# Fitting a helical minibinder to a DUF5333 protein

The binding site on the DUF5333 domain-containing protein of Pararhodobacter zhoushanensis poses a problem of mixed chemistry. Its helices present leucines, alanines, a valine and a tyrosine alongside arginines and acidic residues. A binder has to cover the nonpolar surface while leaving each charged group either a partner or access to water.

Target sequence: MSIKHAAFGAVVAATLGIAAPVQATSQEEINATLQADPQIWRDLFSLAVADEIRKNCETIEARTLRATGFVLGLYNEARSRGYSRQEIRAFQTADSTETRMRAEVMAYFAEHGVREGAPDTYCALGLSEIAAGSQAGELLRAR

Starting minibinder, 93 residues: PLSKVEQLLVAFLKKAEKKGLKDWLGFKELIALIFDIVEDFEDEEIESPEEIREVADKMADYVQKKIKKLSKDQKKEIKKLFKEAAEEVIKKN

Computed backbone of the complex, before any changes:
């Protein structure tokens, strides 16, 4: 169901020779807004950090139920702000979102001594996140 | 409060974790699975136990198609776990 895409389609109809589509917010503008949102972006960042740690450290595991609740909470927060399901999905999968997230996660890992191909460095960061009770740490558990 | 779809998903993931299936499902795959299921099933009106079982079966089919590199045994386990999740959700509602 694409109510906002239908409104975007109405924006397209307006741009076909009648009026500027000043009422529609483009997906690029939505993506930029959500990427700049301190809460939304920090939550996504925490998920990405936790995921990279557990993938590269065999002694740290995901807390699957907590992660599921965290993702559902994030989704519901975006919906409460008026974004459609399609808009949230498009934001999450957008090339600009993925590129920015990858860059920030890599920088974070580099700052904390994580080296690609060195599992012990991921484990060290994971244990530090768990001990600190960070958002990423709360998604993880040491085995 | 969680919707019936959300309850089914949580119950399934809890059971899958106890069966050791969680290690093949990364957070990226988990996020995609959650978003896809919520998007595809959230609008379904689910009231009766029969409807809960039908949605759980559809969710099992969806998961089997979306998660790569599942063995035949893992596919059977996923279906079994969604059936168990359905009965748990029915019991709670």
């Amino acid at each position: 169901m694409s109510i906002k895409h239908a409104a975007f389609g109405a924006v397209v109809a307006a741009t076909l020779g009648i009026a500027a589509p000043v009422q529609a917010t483009s997906q690029e503008e939505i993506n930029a807004t959500l990427q700049a949102d301190p809460q939304i972006w920090r939550d996504l960042f925490s998920l990405a950090v936790a995921d990279e740690i557990r993938k590269n450290c065999e002694t740290i595991e995901a807390r699957t139920l907590r992660a599921t609740g965290f993702v559902l909470g994030l989704y519901n927060e975006a919906r409460s702000r008026g974004y459609s399901r399609q808009e949230i999905r498009a934001f999450q999968t957008a090339d600009s979102t993925e590129t920015r997230m990858r860059a920030e996660v890599m920088a974070y890992f580099a700052e904390h001594g994580v080296r690609e191909g060195a599992p012990d460095t991921y484990c060290a960061l994971g244990l530090s996140e768990i001990a600190a009770g960070s958002q990423a740490g709360e998604l993880l558990r040491a085995r | 409060p969680l919707s019936k779809v959300e309850q089914l998903l949580v119950a399934f993931l809890k059971k899958a974790e106890k069966k050791g299936l969680k290690d093949w499902l990364g957070f990226k795959e988990l996020i995609a699975l959650i978003f896809d299921i919520v998007e595809d099933f959230e609008d379904e009106e689910i009231e009766s136990p029969e409807e809960i079982r039908e949605v759980a079966d559809k969710m099992a089919d969806y998961v089997q198609k979306k998660i790569k590199k599942l063995s035949k045994d893992q596919k059977k386990e996923i279906k079994k776990l969604f059936k168990e999740a359905a009965e748990e959700v029915i019991k709670k509602n």

All structures and binding effects here were computed, and experiments would be needed to confirm them. Each variant was made from, and compared with, the best design so far, called the template. Edits always refer to the binder.

In the starting model, binder helix 2 supplied most of the interface, laying F27, I31, I34, F35 and V38 against the target. Binder helix 1 ran alongside, touching target L65, T68 and L72.

## The flanks of helix 2

K28E was predicted to be about neutral for binding. This helix 2 position only grazed target D51 as either lysine or glutamate, which may be why reversing its charge mattered little. The starting design remained the template.

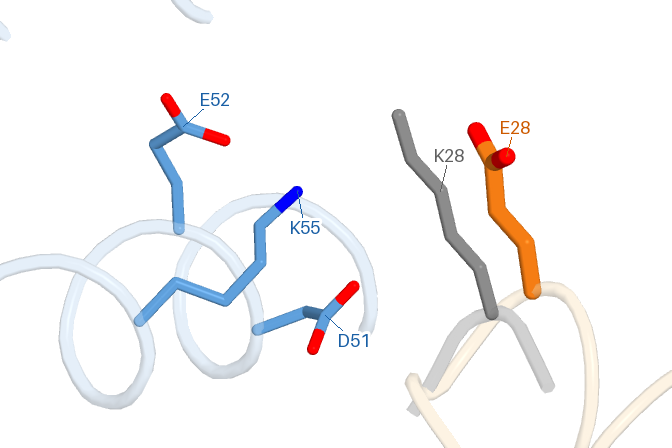
K28E near target D51, E52 and K55, with the old side chain gray, the new one orange and target residues blue. Each close-up shows one of several predicted models, with close polar atoms joined by dashes; the text goes by what most predictions agree on, which may be fewer bonds.

A32D raised the predicted affinity and was carried forward. The alanine had brushed target R89, whereas the aspartate brushed target Q92, and a few contacts elsewhere disappeared. An acid may suit this arginine-rich neighborhood, but the contacts in this model did not explain the gain.

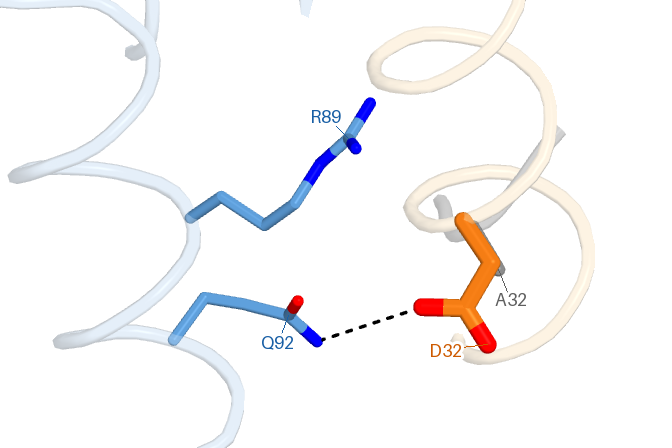
A32D beside target R89 and Q92.

When F41M was made, modelled binding stayed about level, and the edit was dropped. Neither side chain, at the end of helix 2, held a lasting contact with the target.

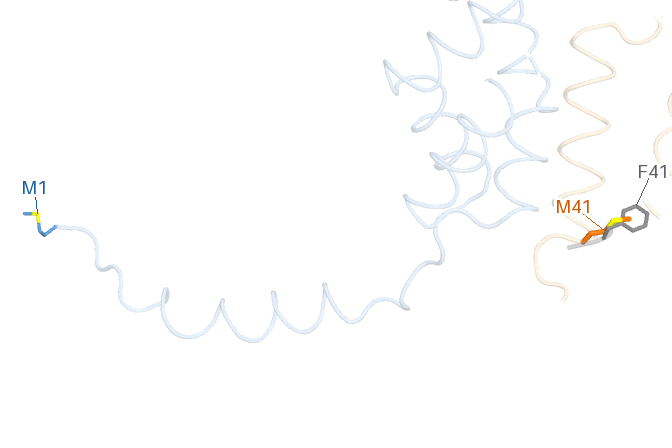
F41M with target M1.

## Helix 1 and the start of helix 2

With L13F/E17W/E42I, the binder was expected to bind less tightly. In the template, helix 1 residues L13 and E17 had respectively rested on target T68 and paired with target R141, while loop residue E42 paired with target R79. The variant could not be placed reliably on the target. Added bulk and the removal of acidic partners were both plausible causes, and the three edits could not be separated.

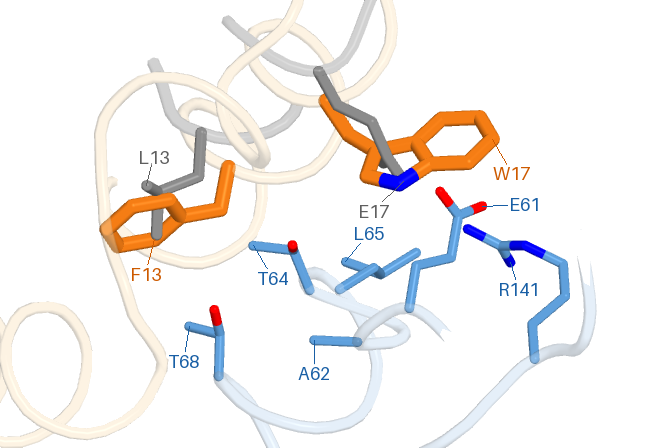
L13F and E17W near target T64, L65, T68 and R141.

The predicted outcome of G26H/F27V was a loss. Binder F27 had nestled among target L47, A50, D51, A62, A67 and L139, with a backbone hydrogen bond to D51. Valine kept only the packing against D51. In the preceding loop, binder H26 gained packing and a hydrogen bond with target R54, which glycine had scarcely reached. Emptying the pocket probably outweighed that gain, although neither edit was tried alone.

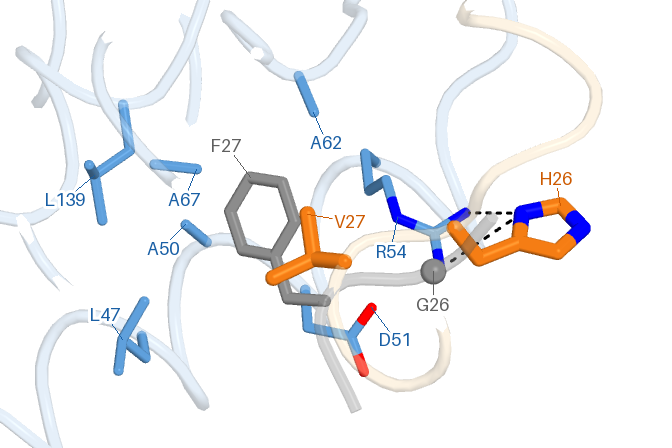
G26H and F27V among target L47, A50, D51, R54, A62, A67 and L139.

In the modelled complex, the L30Y variant bound far less favorably than the template. Binder L30, on helix 2, had sat against target A67, and with tyrosine no dependable binding arrangement emerged. An alanine lets an opposing helix approach closely, so there may have been little room for a rigid ring.

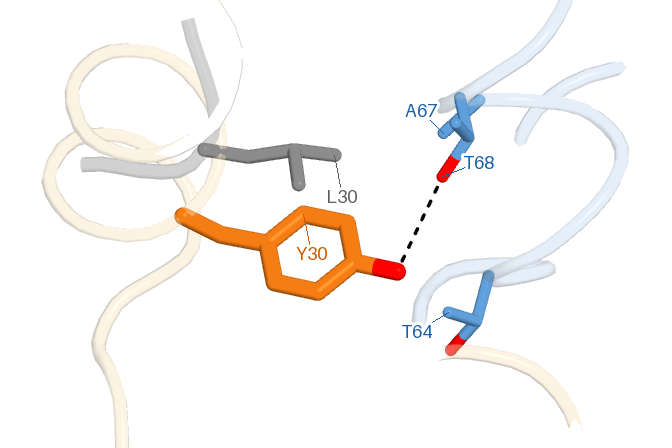
L30Y facing target T64, A67 and T68.

## Charged positions and the packing nearby

E39Q was likely neutral for binding, by prediction, and was not kept. Glutamine gave up the salt bridge from helix 2 to target R85 but still lay against that arginine. Binder D43 picked up a bridge to the same residue, suggesting that neighboring acids could stand in for one another.

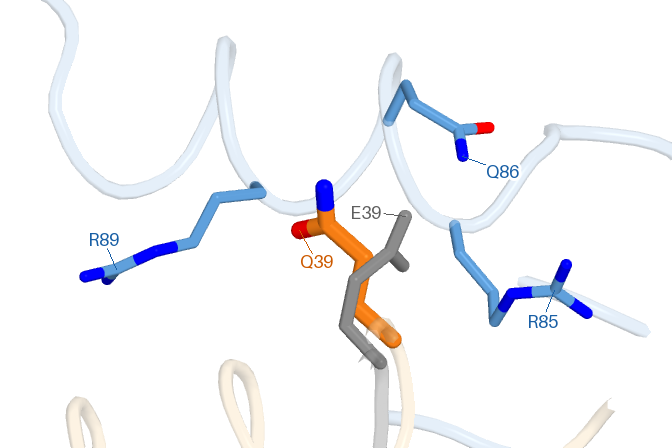
E39Q beside target R85, Q86 and R89.

D73E left the computed affinity essentially flat and the template unchanged. The edit preserved the charge at a helix 4 position that had no persistent target contact before or after.

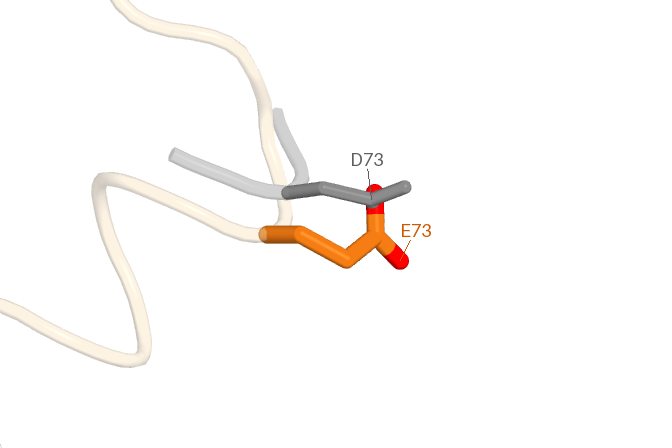
D73E, with no target residue close enough to be drawn.

When L30M/D43E was introduced, predicted binding went down. Binder L30 had touched target A67, while loop residue D43 had no stable partner in the template. The variant's placement was too uncertain to read new contacts. Together with L30Y, this hinted that position 30 preferred the shape of leucine, though D43E may have contributed.

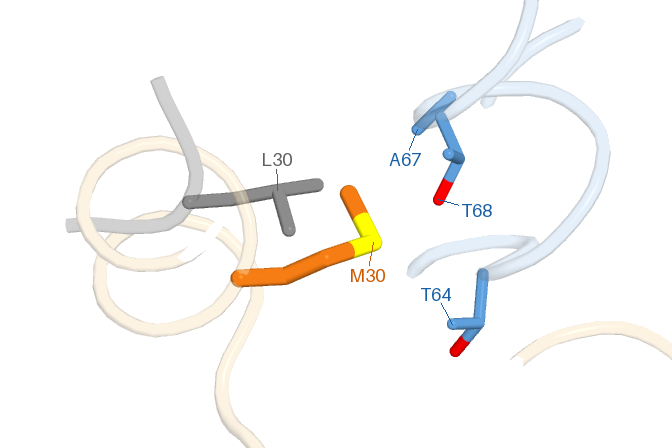
L30M facing target T64, A67 and T68.

With K14D, the binder was expected to bind about as tightly, and lysine was retained. Both side chains leaned from helix 1 onto target L65. Leucine offers no charge to pair with, which may explain the indifference to a charge reversal.

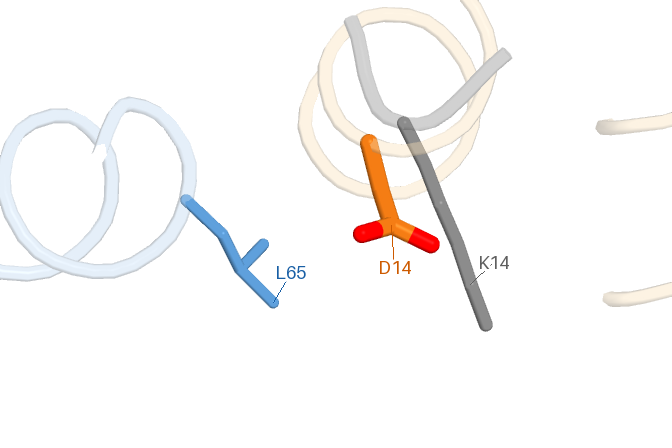
K14D next to target L65.

## The surface around target Y75

The computed outcome of V38L was an improvement, and it joined A32D in the template. Like valine, leucine packed from helix 2 against target Y75, and the position added a backbone hydrogen bond with target R85. Binder F35 also gained contact with target V71, and binder E39 with target Q86. Leucine reaches farther and favors helices more than valine does, so it may have seated this stretch better.

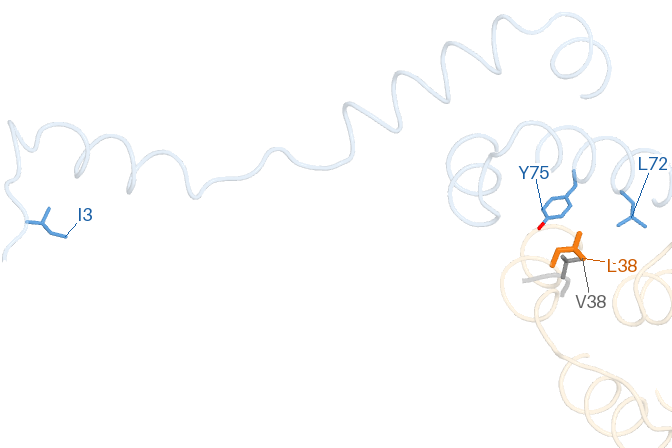
V38L with target I3, L72 and Y75.

In the predicted complex, the K14F/D32H/L38V variant bound far less favorably than the template. Binder F14 still touched target L65. Binder H32 kept a hydrogen bond to target Q92 but lost the salt bridge to target R89, both of which D32 made in this template. Binder V38 stayed on target Y75 without the backbone bond to R85. Undoing two earlier gains probably accounted for much of the drop.

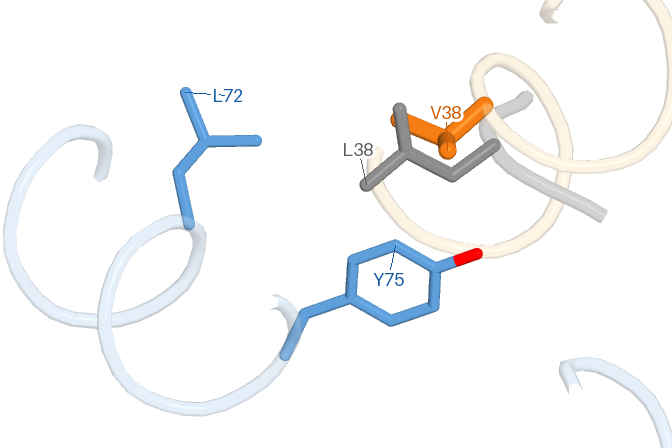
L38V against target L72 and Y75.

D36N/L38W/E39L was predicted to be strongly detrimental to binding. Binder N36 lost the aspartate's salt bridge to target R89. Binder W38 lay against target Y75 and R85, binder L39 retained only target Q86, and both positions lost their backbone hydrogen bonds with R85. Removing two acids beside arginines may have been costly, as may the bulk of tryptophan, but their shares were unknown.

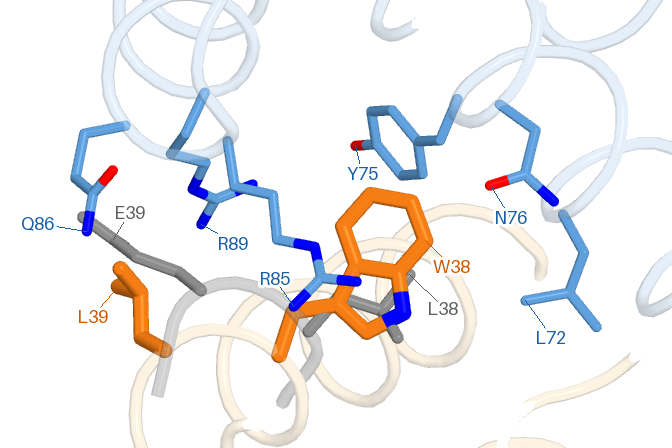
L38W and E39L near target Y75, R85, Q86 and R89.

## The pocket beside target A50 and D51

F27L moved the predicted affinity up and entered the template. Leucine kept the packing against target A50, D51 and A62 but no longer reached L47, A67 or L139. The backbone bond to target D51 was also absent, though it reappeared in later models. These contacts did not explain the gain. Leucine may have fitted more easily than the ring while still reaching farther into the pocket than valine.

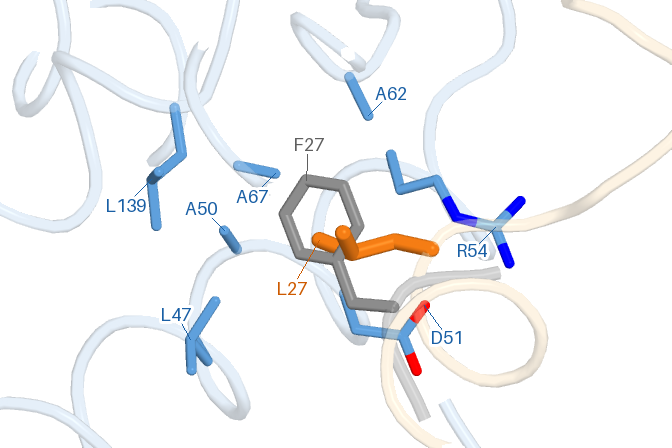
F27L among target L47, A50, D51, A62, A67 and L139.

When L9I/G26S/I31T was made, modelled binding went up, and all three edits were kept. Position 9 on helix 1 went from no lasting contact to a glancing one with target T68. Binder S26 skimmed target D51 as well as R54. At position 31, threonine packed on target V71 where isoleucine had met L47, and binder F35 gained target L74. Helix 2 may have settled differently, but no single edit could be credited.

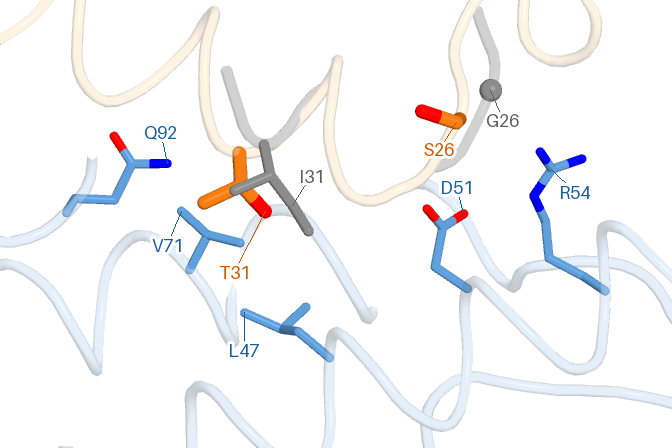
G26S and I31T with target L47, D51, R54, V71 and Q92.

With E17Q/L27H, the binder was expected to bind much less tightly. Binder Q17 rested on target L65, giving up the glutamate's salt bridge to target R141 and hydrogen bond to the T64 backbone. Binder H27 kept leucine's contacts and added target L47, R54 and a hydrogen bond to the L139 backbone. Burying a polar ring strips it of water, a cost these extra contacts may not have repaid, although E17Q could also have contributed.

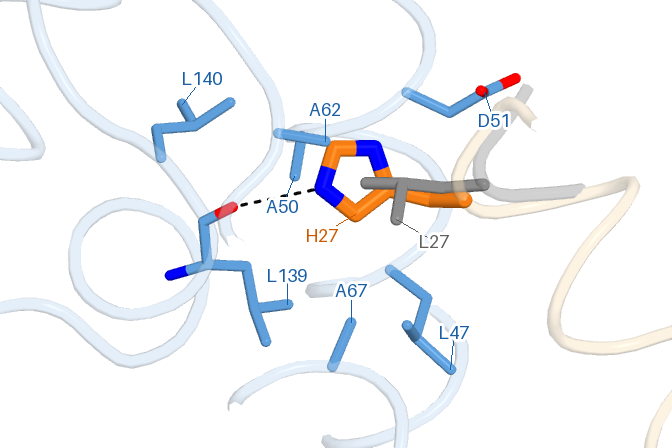
L27H among target L47, A50, D51, A62 and L139.

## The polar rim

The predicted outcome of E6Q/E39K was an improvement, and the pair was carried forward. On helix 1, Q6 preserved the hydrogen bond to target N76 and added packing against target L72. Binder K39 kept the glutamate's backbone bond with target R85 and its packing on Q86 and R89. A lysine beside arginines might seem unfavorable, but those contacts did not require an acid, in keeping with the neutral E39Q. Which edit helped was unresolved.

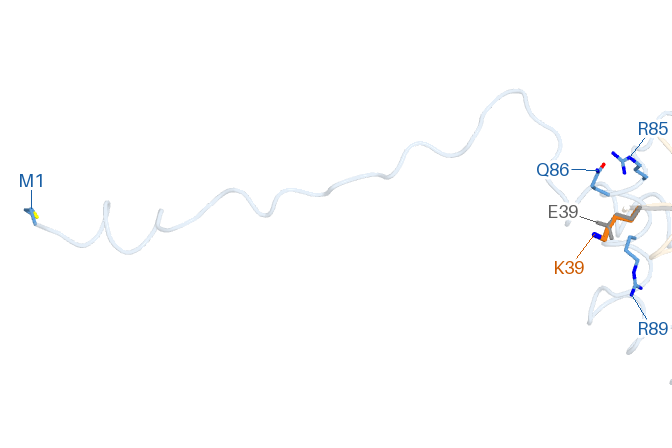
E39K beside target R85, Q86 and R89.

In the computed complex, the E17F variant bound about as favorably as the template and was set aside. Binder E17 by now only rested against target L65, and phenylalanine rested against target T64 instead, apparently an even exchange.

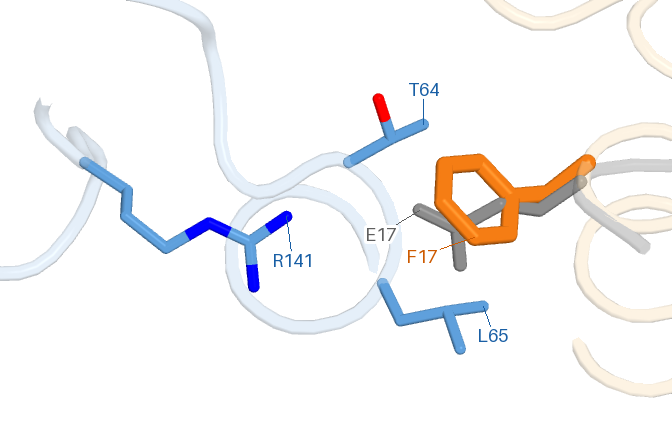
E17F near target T64, L65 and R141.

K22N was likely neutral for binding in the models, so the template stood. The loop lysine had paired with target E61 while sitting near the like-charged target R141. Asparagine shed both the attraction and the repulsion and formed a backbone hydrogen bond with target T64, changes that may have roughly cancelled.

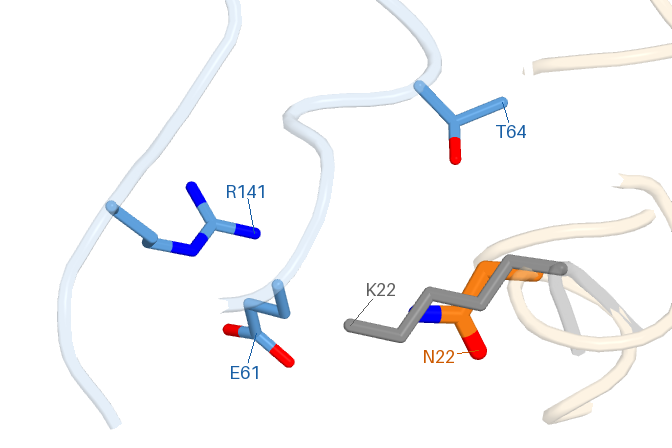
K22N near target E61, T64 and R141.

## The whole interface

The best design carried E6Q/L9I/G26S/F27L/I31T/A32D/V38L/E39K. It was predicted to bind far better than the starting design, with a confidently modelled interface.

Final sequence: PLSKVQQLIVAFLKKAEKKGLKDWLSLKELTDLIFDILKDFEDEEIESPEEIREVADKMADYVQKKIKKLSKDQKKEIKKLFKEAAEEVIKKN

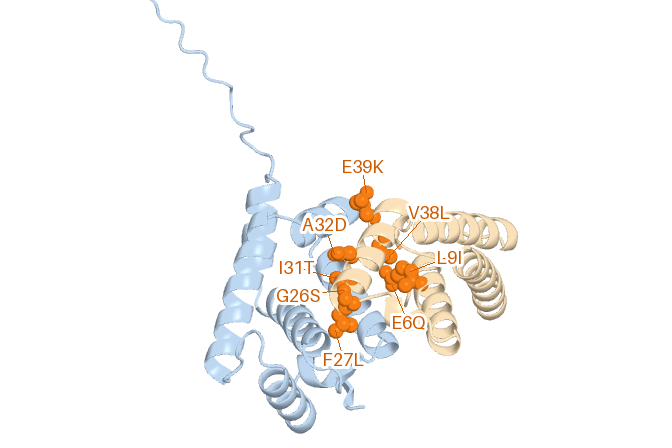
The final complex, with the target pale blue, the binder pale orange and side chains that differ from the start as orange spheres.

The predictions favored a mostly nonpolar face on binder helix 2, with side chains of carefully matched size. Leucine did best among the residues tried at position 27, against target A50, D51 and A62, at position 30, against target A67, and at position 38, against target Y75. Binder T31, I34 and F35 completed this face around target V71, although threonine arrived with other edits and the latter two were never varied.

Beside that face, the favored design placed acids at binder positions 32 and 36 to meet target R89, and at 42 and 43 to meet target R79 and R85. Helix 1 added L13 against target T68 and Q6 hydrogen-bonded to target N76. Binder positions 14, 17, 22, 28 and 39 each tolerated a change of charge.

The predictions argued most directly against tyrosine at binder position 30. Less certainly, because the edits came in groups, they argued against methionine at 30, valine or histidine at 27, tryptophan at 38, and removing the acids at 32 and 36. Added contacts alone were a poor guide, and the models tended to prefer medium-sized nonpolar side chains at the edited core positions, with acidic partners for the arginines beside them.